The site on this SCP domain-containing protein posed a mixed chemical problem. A helix offered aliphatic and aromatic side chains to be covered, while the strand beside it offered backbone hydrogen bonds amid acidic and basic residues. The binder, a nanobody, had to accommodate both. Every structure and binding effect described here was computed, not measured.

Target: MVLTAPQAVALKAPAEYAQQAVTSTNLQRSDNGLRTLADDKCLARAAVRQAKAMAAREEMFHQDIYAVLRKCRLREAGENVAYGFDTGASVVADGWMNSPEHRANILRSSYNRVGIGAVQAADGTWYAAQVFGRR

Starting nanobody: QVQLVESGGGLVQAGGSLRLSCAASGFTRPPIATHWYRQAPGKEREWVAAIFAETGETHYADSVKGRFTISRDNAKNTVYLQMNSLKPEDTAVYYCNVVSWLTPSSVRAYWGQGTQVTVSS

Backbone model:
């Protein structure tokens, strides 16, 4: 029966979460007079790997951002992480933007690239990583 | 104001030696690593060597291993590249590159202006 969500919806949810977070990030930047960030495949891969690692360990921690800078050939790199927000819009608007250090990363004018990844842990909790760069 | 100034380049005959210096100033946080890169005319920039500030660990490209030594003088905030047994193919502009923390969750790479090394046969 189709009354329950199909399993394909569960596979789409991480990508939809990440897309919402990229959109919300760029809304916050535009509202603050800053250029939007280009969605970057290298940064997105780094963000997905980090979200997977945090979800598997059920722990928040930063990845090696120096390695990201090198691998993605960036002049600057930075990262925000979070857990416990059910949507990509909320992790940005209600979460990171309400934390001074995370907000500062989102509003750093020198960044021009972003990648976001999110993974739902076994207990249903979302873990998200937002990785910034300047090419 | 962060500044990286390379020096020590010049003209040398094959088999000779040079020591390059990368003097760093204006960093408010400790560096993570310093790299040397080089770029010969008409070629892409290539990585040469690295030293990690905390551990002192060093790494070298295969083309220079055994001939080049990277080292750091913490008191002078300066990284050196000792280049021995120089070959004409070592001719290039040599650049230092320092990656340092901006915050606990972000980093920035800085580049020097470069110093010319010319090895004649």
């Amino acid at each position: 029966m189709v009354l329950t969500a199909p399993q394909a919806v569960a596979l789409k949810a991480p990508a939809e979460y990440a897309q919402q977070a990229v959109t919300s990030t760029n809304l916050q930047r535009s509202d603050n007079g800053l250029r939007t960030l280009a969605d970057d495949k290298c940064l997105a891969r780094a963000a997905v790997r980090q979200a997977k690692a945090m979800a598997a360990r059920e722990e928040m921690f930063h990845q090696d951002i120096y390695a990201v800078l090198r691998k993605c050939r960036l002049r600057e790199a930075g990262e925000n992480v979070a857990y416990g927000f059910d949507t990509g819009a909320s992790v940005v608007a209600d979460g990171w933007m309400n934390s001074p250090e995370h907000r500062a990363n989102i509003l750093r004018s020198s960044y021009n690239r972003v990648g976001i990844g999110a993974v739902q842990a076994a207990d249903g909790t979302w873990y998200a990583a937002q990785v910034f760069g300047r090419r | 104001q962060v500044q990286l100034v390379e020096s020590g380049g010049g003209l040398v005959q094959a088999g000779g030696s040079l020591r390059l210096s990368c003097a760093a100033s204006g960093f408010t946080r400790p560096p993570i690593a310093t790299h040397w890169y080089r770029q010969a005319p008409g070629k892409e920039r290539e990585w040469v060597a690295a030293i990690f500030a905390e551990t002192g660990e060093t790494h070298y490209a295969d083309s220079v291993k055994g001939r080049f030594t990277i080292s750091r003088d913490n008191a002078k905030n300066t990284v050196y590249l000792q280049m021995n047994s120089l070959k004409p193919e070592d001719t290039a502009v040599y650049y230092c590159n320092v990656v340092s923390w901006l915050t606990p969750s972000s980093v920035r790479a800085y580049w020097g202006q470069g110093t010319q090394v010319t090895v004649s046969s």

Numbering runs sequentially along each chain, not by an antibody scheme. At the start, the nanobody's CDR1 and CDR2 gathered around target Y66 on the helix, while CDR3 paired with the backbone of target R75, A77 and E79. Each step made one or two swaps in the incumbent, the best nanobody so far.

## Step 1: H35Y and S105T

H35 in CDR1 hydrogen-bonded to target Y66 and R70, while S105 in CDR3 touched target H62 and bonded to the backbone of E79. With both swapped, the design scored far below the start. No reliable pose emerged, so there were no new contacts to read. Either larger side chain might have crowded its hydrogen-bonding partners.

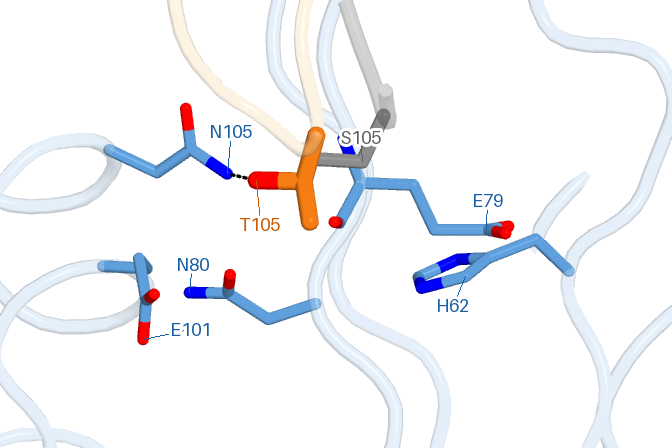
S105T near target H62, E79 and N105, with the old side chain gray, the new one orange and target residues blue. Dashes in these pictures mark polar contacts in a single prediction; the description keeps to bonds found in a majority of the models.

## Step 2: H35A and F52S

These swaps removed two rings: that of H35, beside target Y66 and R70, and that of F52 in CDR2, which rested on Y66. The prediction came out about level, and the starting design stayed.

Neither small replacement kept a steady contact. Framework Y37 lost its bond to target R70, and binder S105 lost some of its contacts, while binder A109 settled against target R75. The two rings seemed dispensable, unless that new packing masked their loss.

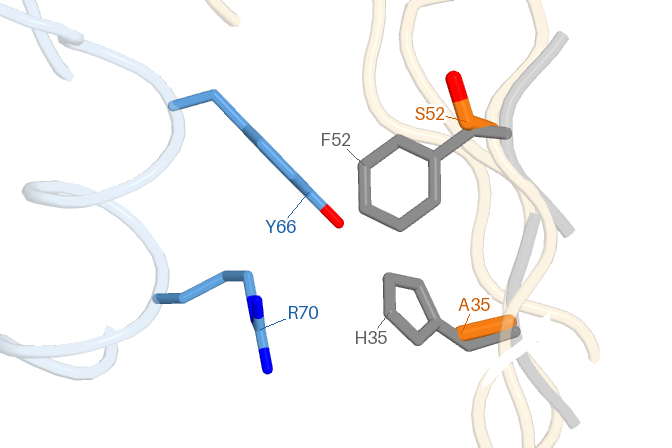
H35A and F52S beside target Y66 and R70.

## Step 3: A109Q

A109 in CDR3 met the target through a main-chain hydrogen bond with R75. Glutamine here scored above the start and was carried forward.

Q109 kept that bond, packed against target L69 and R75, and added a hydrogen bond to the backbone of L74. Glutamine can lay its methylenes along a nonpolar surface while its amide reaches a polar partner. That probably outweighed the loss of the bond from binder H35 to target R70.

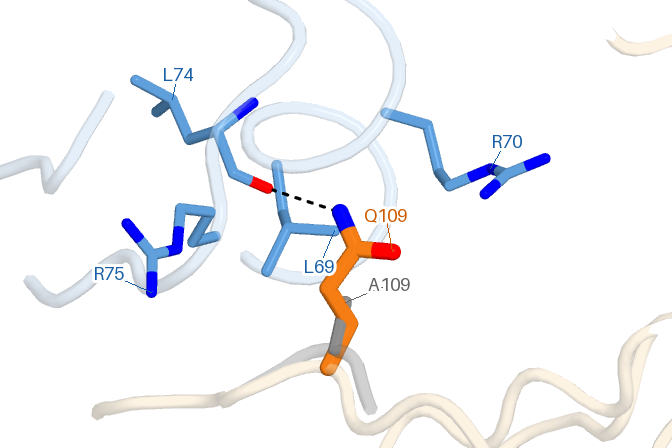
A109Q among target L69, R70, L74 and R75.

## Step 4: V99G

V99 in CDR3 lay against target Y66 and L69 on the helix. Stripped of this side chain, the design came out ahead in the prediction and became the incumbent.

G99 only grazed target Y66, and binder F52 lost its contact with that ring, but binder V107 now packed against it. Removing the valine may have let the loop settle more comfortably around the tyrosine, or allowed a backbone shape that glycine adopts easily. The contacts alone did not settle the reason.

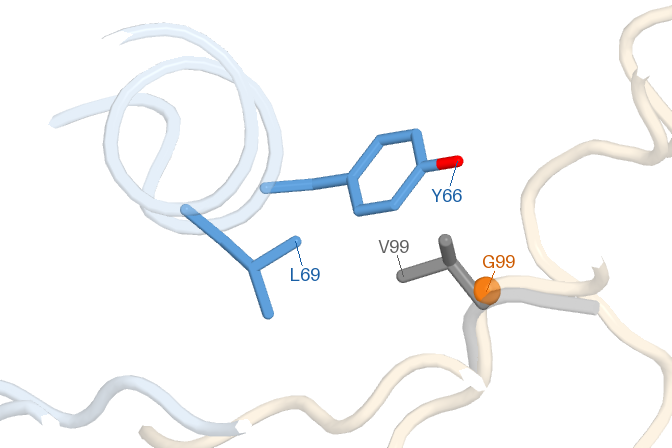
V99G next to target Y66 and L69.

## Step 5: I32M

I32 in CDR1 leaned on the ring of target Y66. Methionine in its place scored far below the incumbent. M32 still touched Y66, so the contacts did not explain the drop. Perhaps the compact, beta-branched isoleucine held a local shape that a longer, more flexible chain could not.

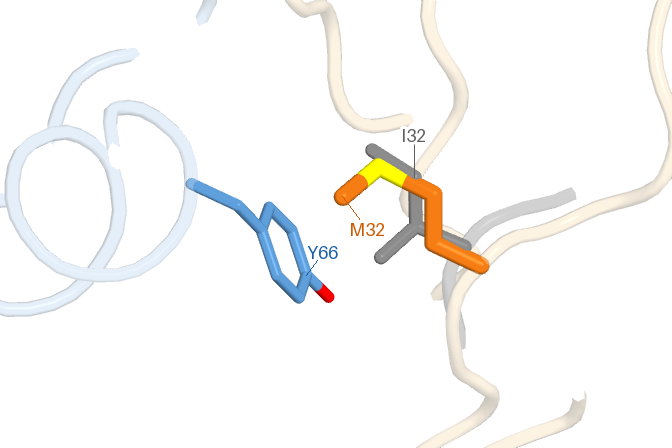
I32M beside target Y66.

## Step 6: V107Y and Q109W

Binder V107 nestled among target I65, Y66, L69 and A77, and Q109 lay along target L69 and R75; both also paired with the strand's backbone. Aromatics at the two positions left the design far behind in the prediction, with no trustworthy pose. The rings were plausibly too bulky to let CDR3 lie against the strand, though their effects could not be separated here.

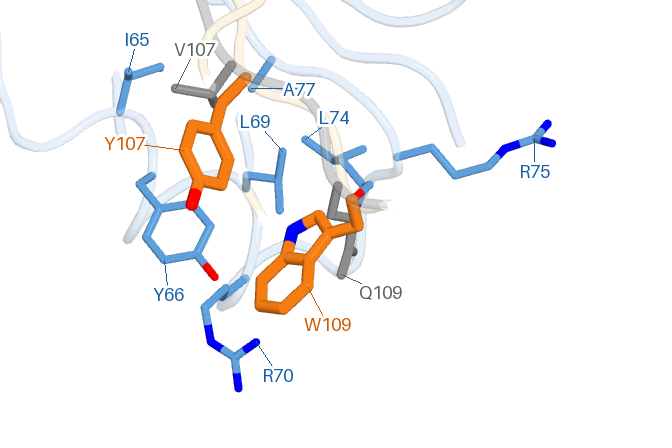
V107Y and Q109W laid onto the earlier design's pose, with target I65, Y66, L69, R75 and A77.

## Step 7: A33S and N97H

A33 in CDR1 sat against target Y66, whereas N97 in CDR3 only brushed Y66 and R70. This pair of swaps scored far below the incumbent, and the nanobody could not be placed with confidence. A hydroxyl at a nonpolar contact could have been responsible, as could an imidazole wedged near the helix.

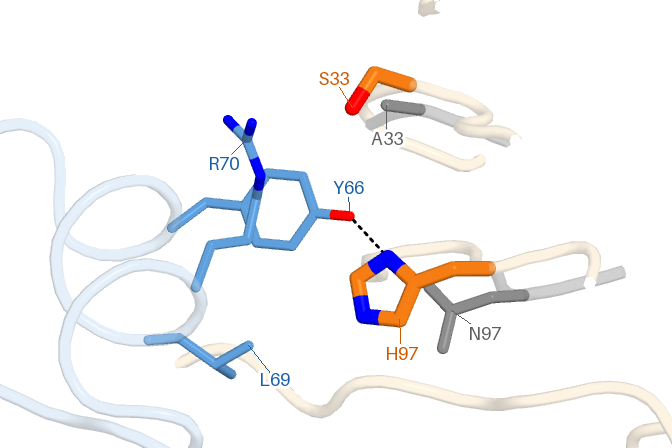
N97H and A33S with target Y66, L69 and R70.

## Step 8: A33V

This time the methyl of binder A33, resting on target Y66, gave way to a larger nonpolar group. The variant came out behind. V33 still met Y66 and gained no new partner, which suggested that alanine already filled the available room.

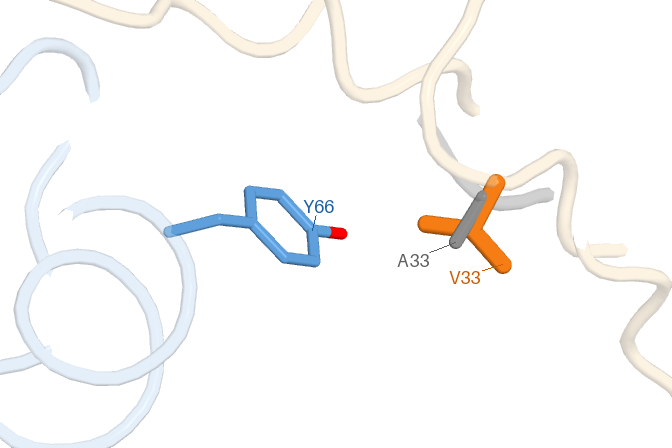
A33V next to target Y66.

## Step 9: I32F

An aromatic ring replaced binder I32 at its contact with target Y66. The prediction put the variant far behind the incumbent.

F32 kept the Y66 contact, but in CDR3, V107 stopped packing against target A77 and S105 picked up target H62. The larger residue may have shifted the nanobody on the site. As with methionine, being hydrophobic and touching the tyrosine was apparently not enough.

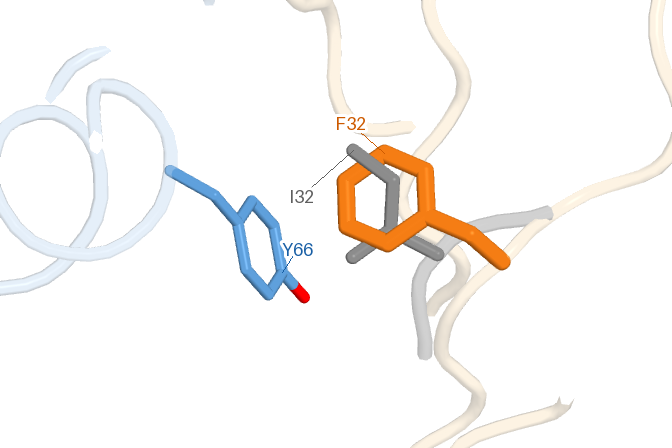
I32F alongside target Y66.

## Step 10: I32Y and A33S

The CDR1 neighbours I32 and A33, both in contact with target Y66, were swapped for hydroxyl-bearing residues. Together they scored far below the incumbent, and the binding mode was uncertain. Earlier swaps at position 32 made the tyrosine a reasonable suspect, but A33S had not been tried alone and could have contributed.

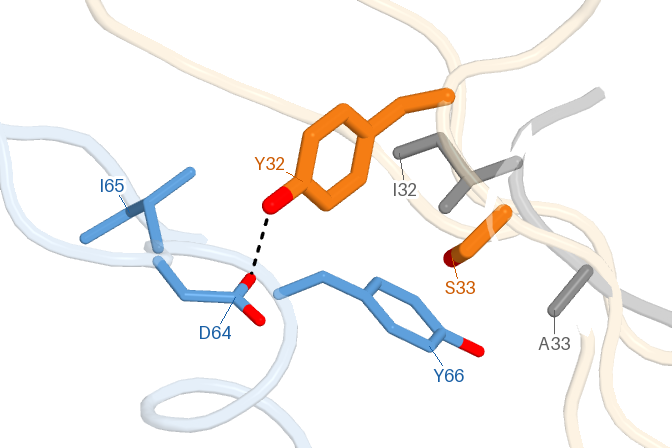
I32Y and A33S near target D64, I65 and Y66.

## Step 11: V107W

Binder V107 bridged the target's helix and strand, touching I65, Y66, L69 and A77. With tryptophan as the only change, the design came out far behind. No dependable pose was found. A space that suited valine probably could not take an indole without prising the paired backbones apart, a reading that also fitted the tyrosine in step 6.

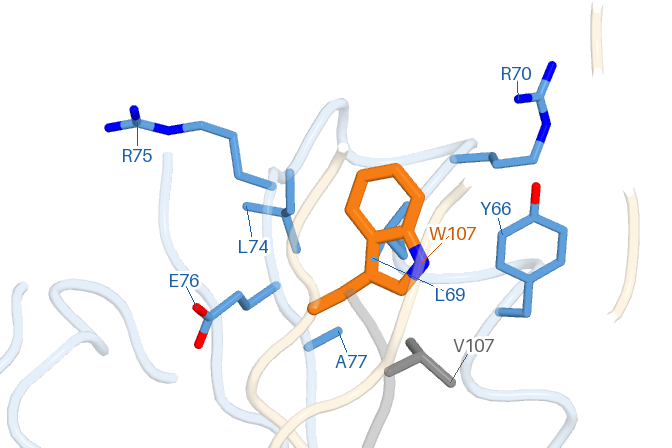
V107W laid onto the earlier design's pose, with target Y66, L69, R75 and A77.

## Step 12: S106D

S106 in CDR3 made only glancing contact with target A77, G78, N105 and Y111. Aspartate there scored far below the incumbent and left the complex without a convincing pose. A carboxylate so close to the strand may have been costly to desolvate, or repelled by target E76. Light contact evidently did not make the position free to vary.

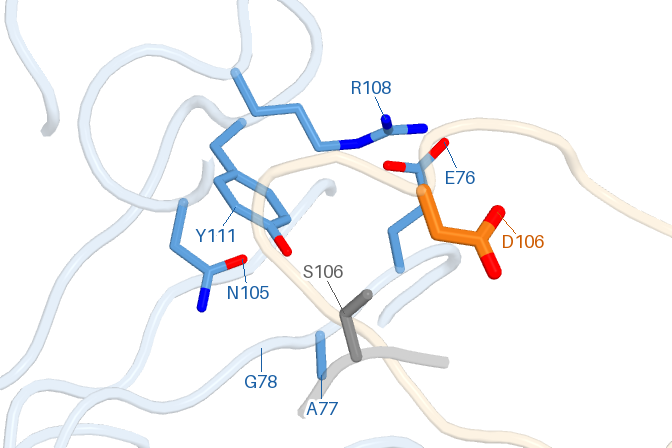
S106D laid onto the earlier design's pose, with target E76, A77, G78, N105 and Y111.

## Step 13: R108Y

The nanobody's R108, in CDR3, formed a salt bridge with target E76 and packed against it, but also sat near the like charge of the target's own R108. The tyrosine variant came out far behind in the prediction, and its placement was unreliable. Losing the salt bridge likely cost more than any relief from repulsion, although the ring may also have fitted poorly.

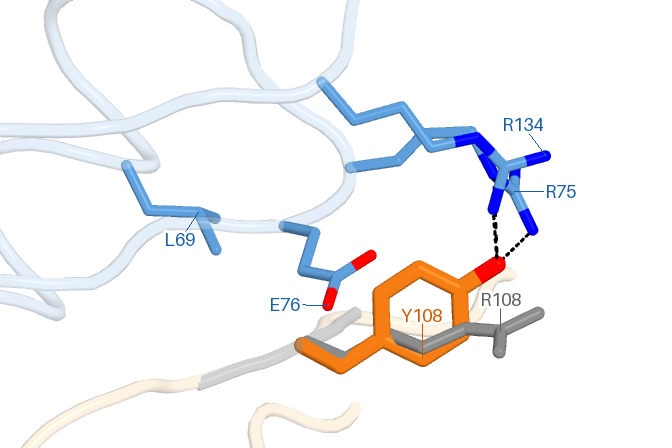
Binder R108Y with target L69, R75, E76 and R134.

## Step 14: I32F and S105D

Binder I32 touched target Y66, while binder S105 hydrogen-bonded to target N105 and the backbone of E79. The double swap scored far below the incumbent.

F32 stayed on Y66, and D105 kept the backbone bond and touched target H62, but no longer bonded to N105. Binder V107 again lost its packing against target A77, and the two R108 residues were no longer close. Since I32F alone had caused a large drop, the aspartate's share was unknown.

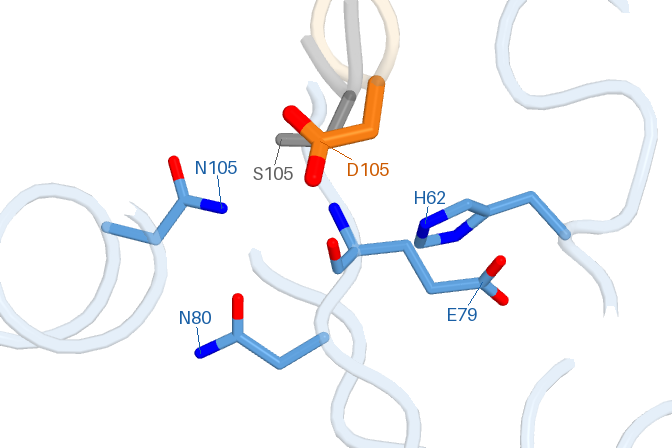
Binder S105D near target H62, E79, N80 and N105.

## Step 15: R29N and P31I

Neither R29 nor P31, both in CDR1, had a lasting contact with the target. Swapping them put the design ahead in the prediction, and it became the incumbent.

N29 and I31 also stayed clear of the target, so direct contacts did not explain the gain. Replacing the proline might have eased the backbone leading into I32 and A33, or removing the arginine's charge might have helped, but neither swap was tested separately.

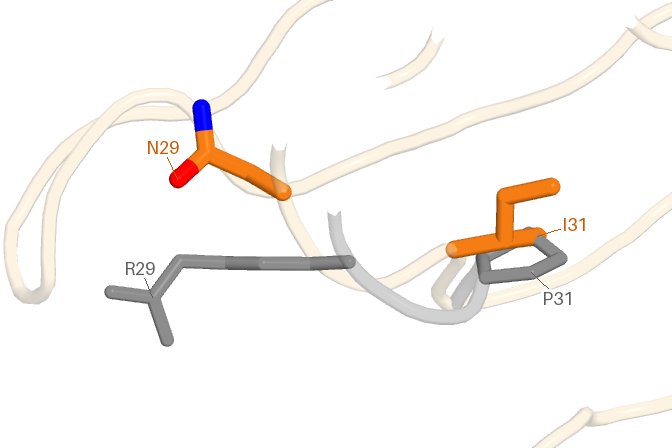
R29N and P31I, with no target residue close enough to be drawn.

## The resulting design and the target's preferences

The best design overall carried R29N, P31I, V99G and A109Q. It scored far above the start, with a confidently predicted interface in which binder F52 again touched target Y66 and binder H35 again bonded to target R70.

Final nanobody: QVQLVESGGGLVQAGGSLRLSCAASGFTNPIIATHWYRQAPGKEREWVAAIFAETGETHYADSVKGRFTISRDNAKNTVYLQMNSLKPEDTAVYYCNVGSWLTPSSVRQYWGQGTQVTVSS

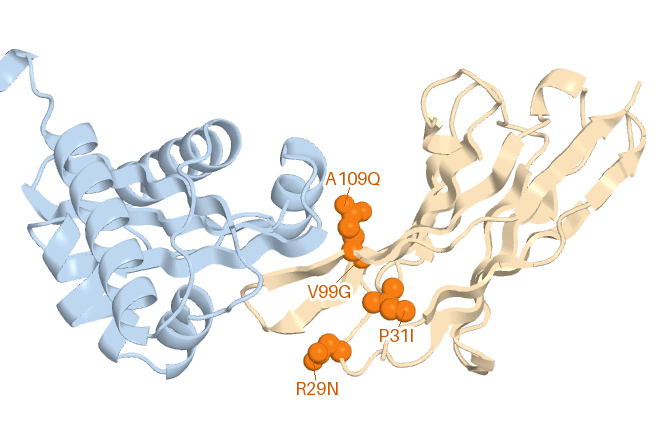
The final complex, with the target pale blue, the binder pale orange and the side chains that differ from the start as orange spheres.

Along the target's strand, the predictions favored a CDR3 paired with the backbone of R75, A77 and E79. The preferred binder side chains were a compact valine at 107 between helix and strand, an arginine at 108 facing target E76, and a glutamine at 109 that both packed and hydrogen-bonded. Serine was retained at 105 and 106.

Around target Y66, they favored isoleucine at binder position 32, alanine at 33 and glycine at 99, with N29 and I31 together helping from outside the interface. The rings at 35 and 52 could be removed together at little predicted cost. The changes to avoid were longer or aromatic residues at 32, added bulk at 33 or 107, an acid at 106, and trading the arginine at 108 for a ring.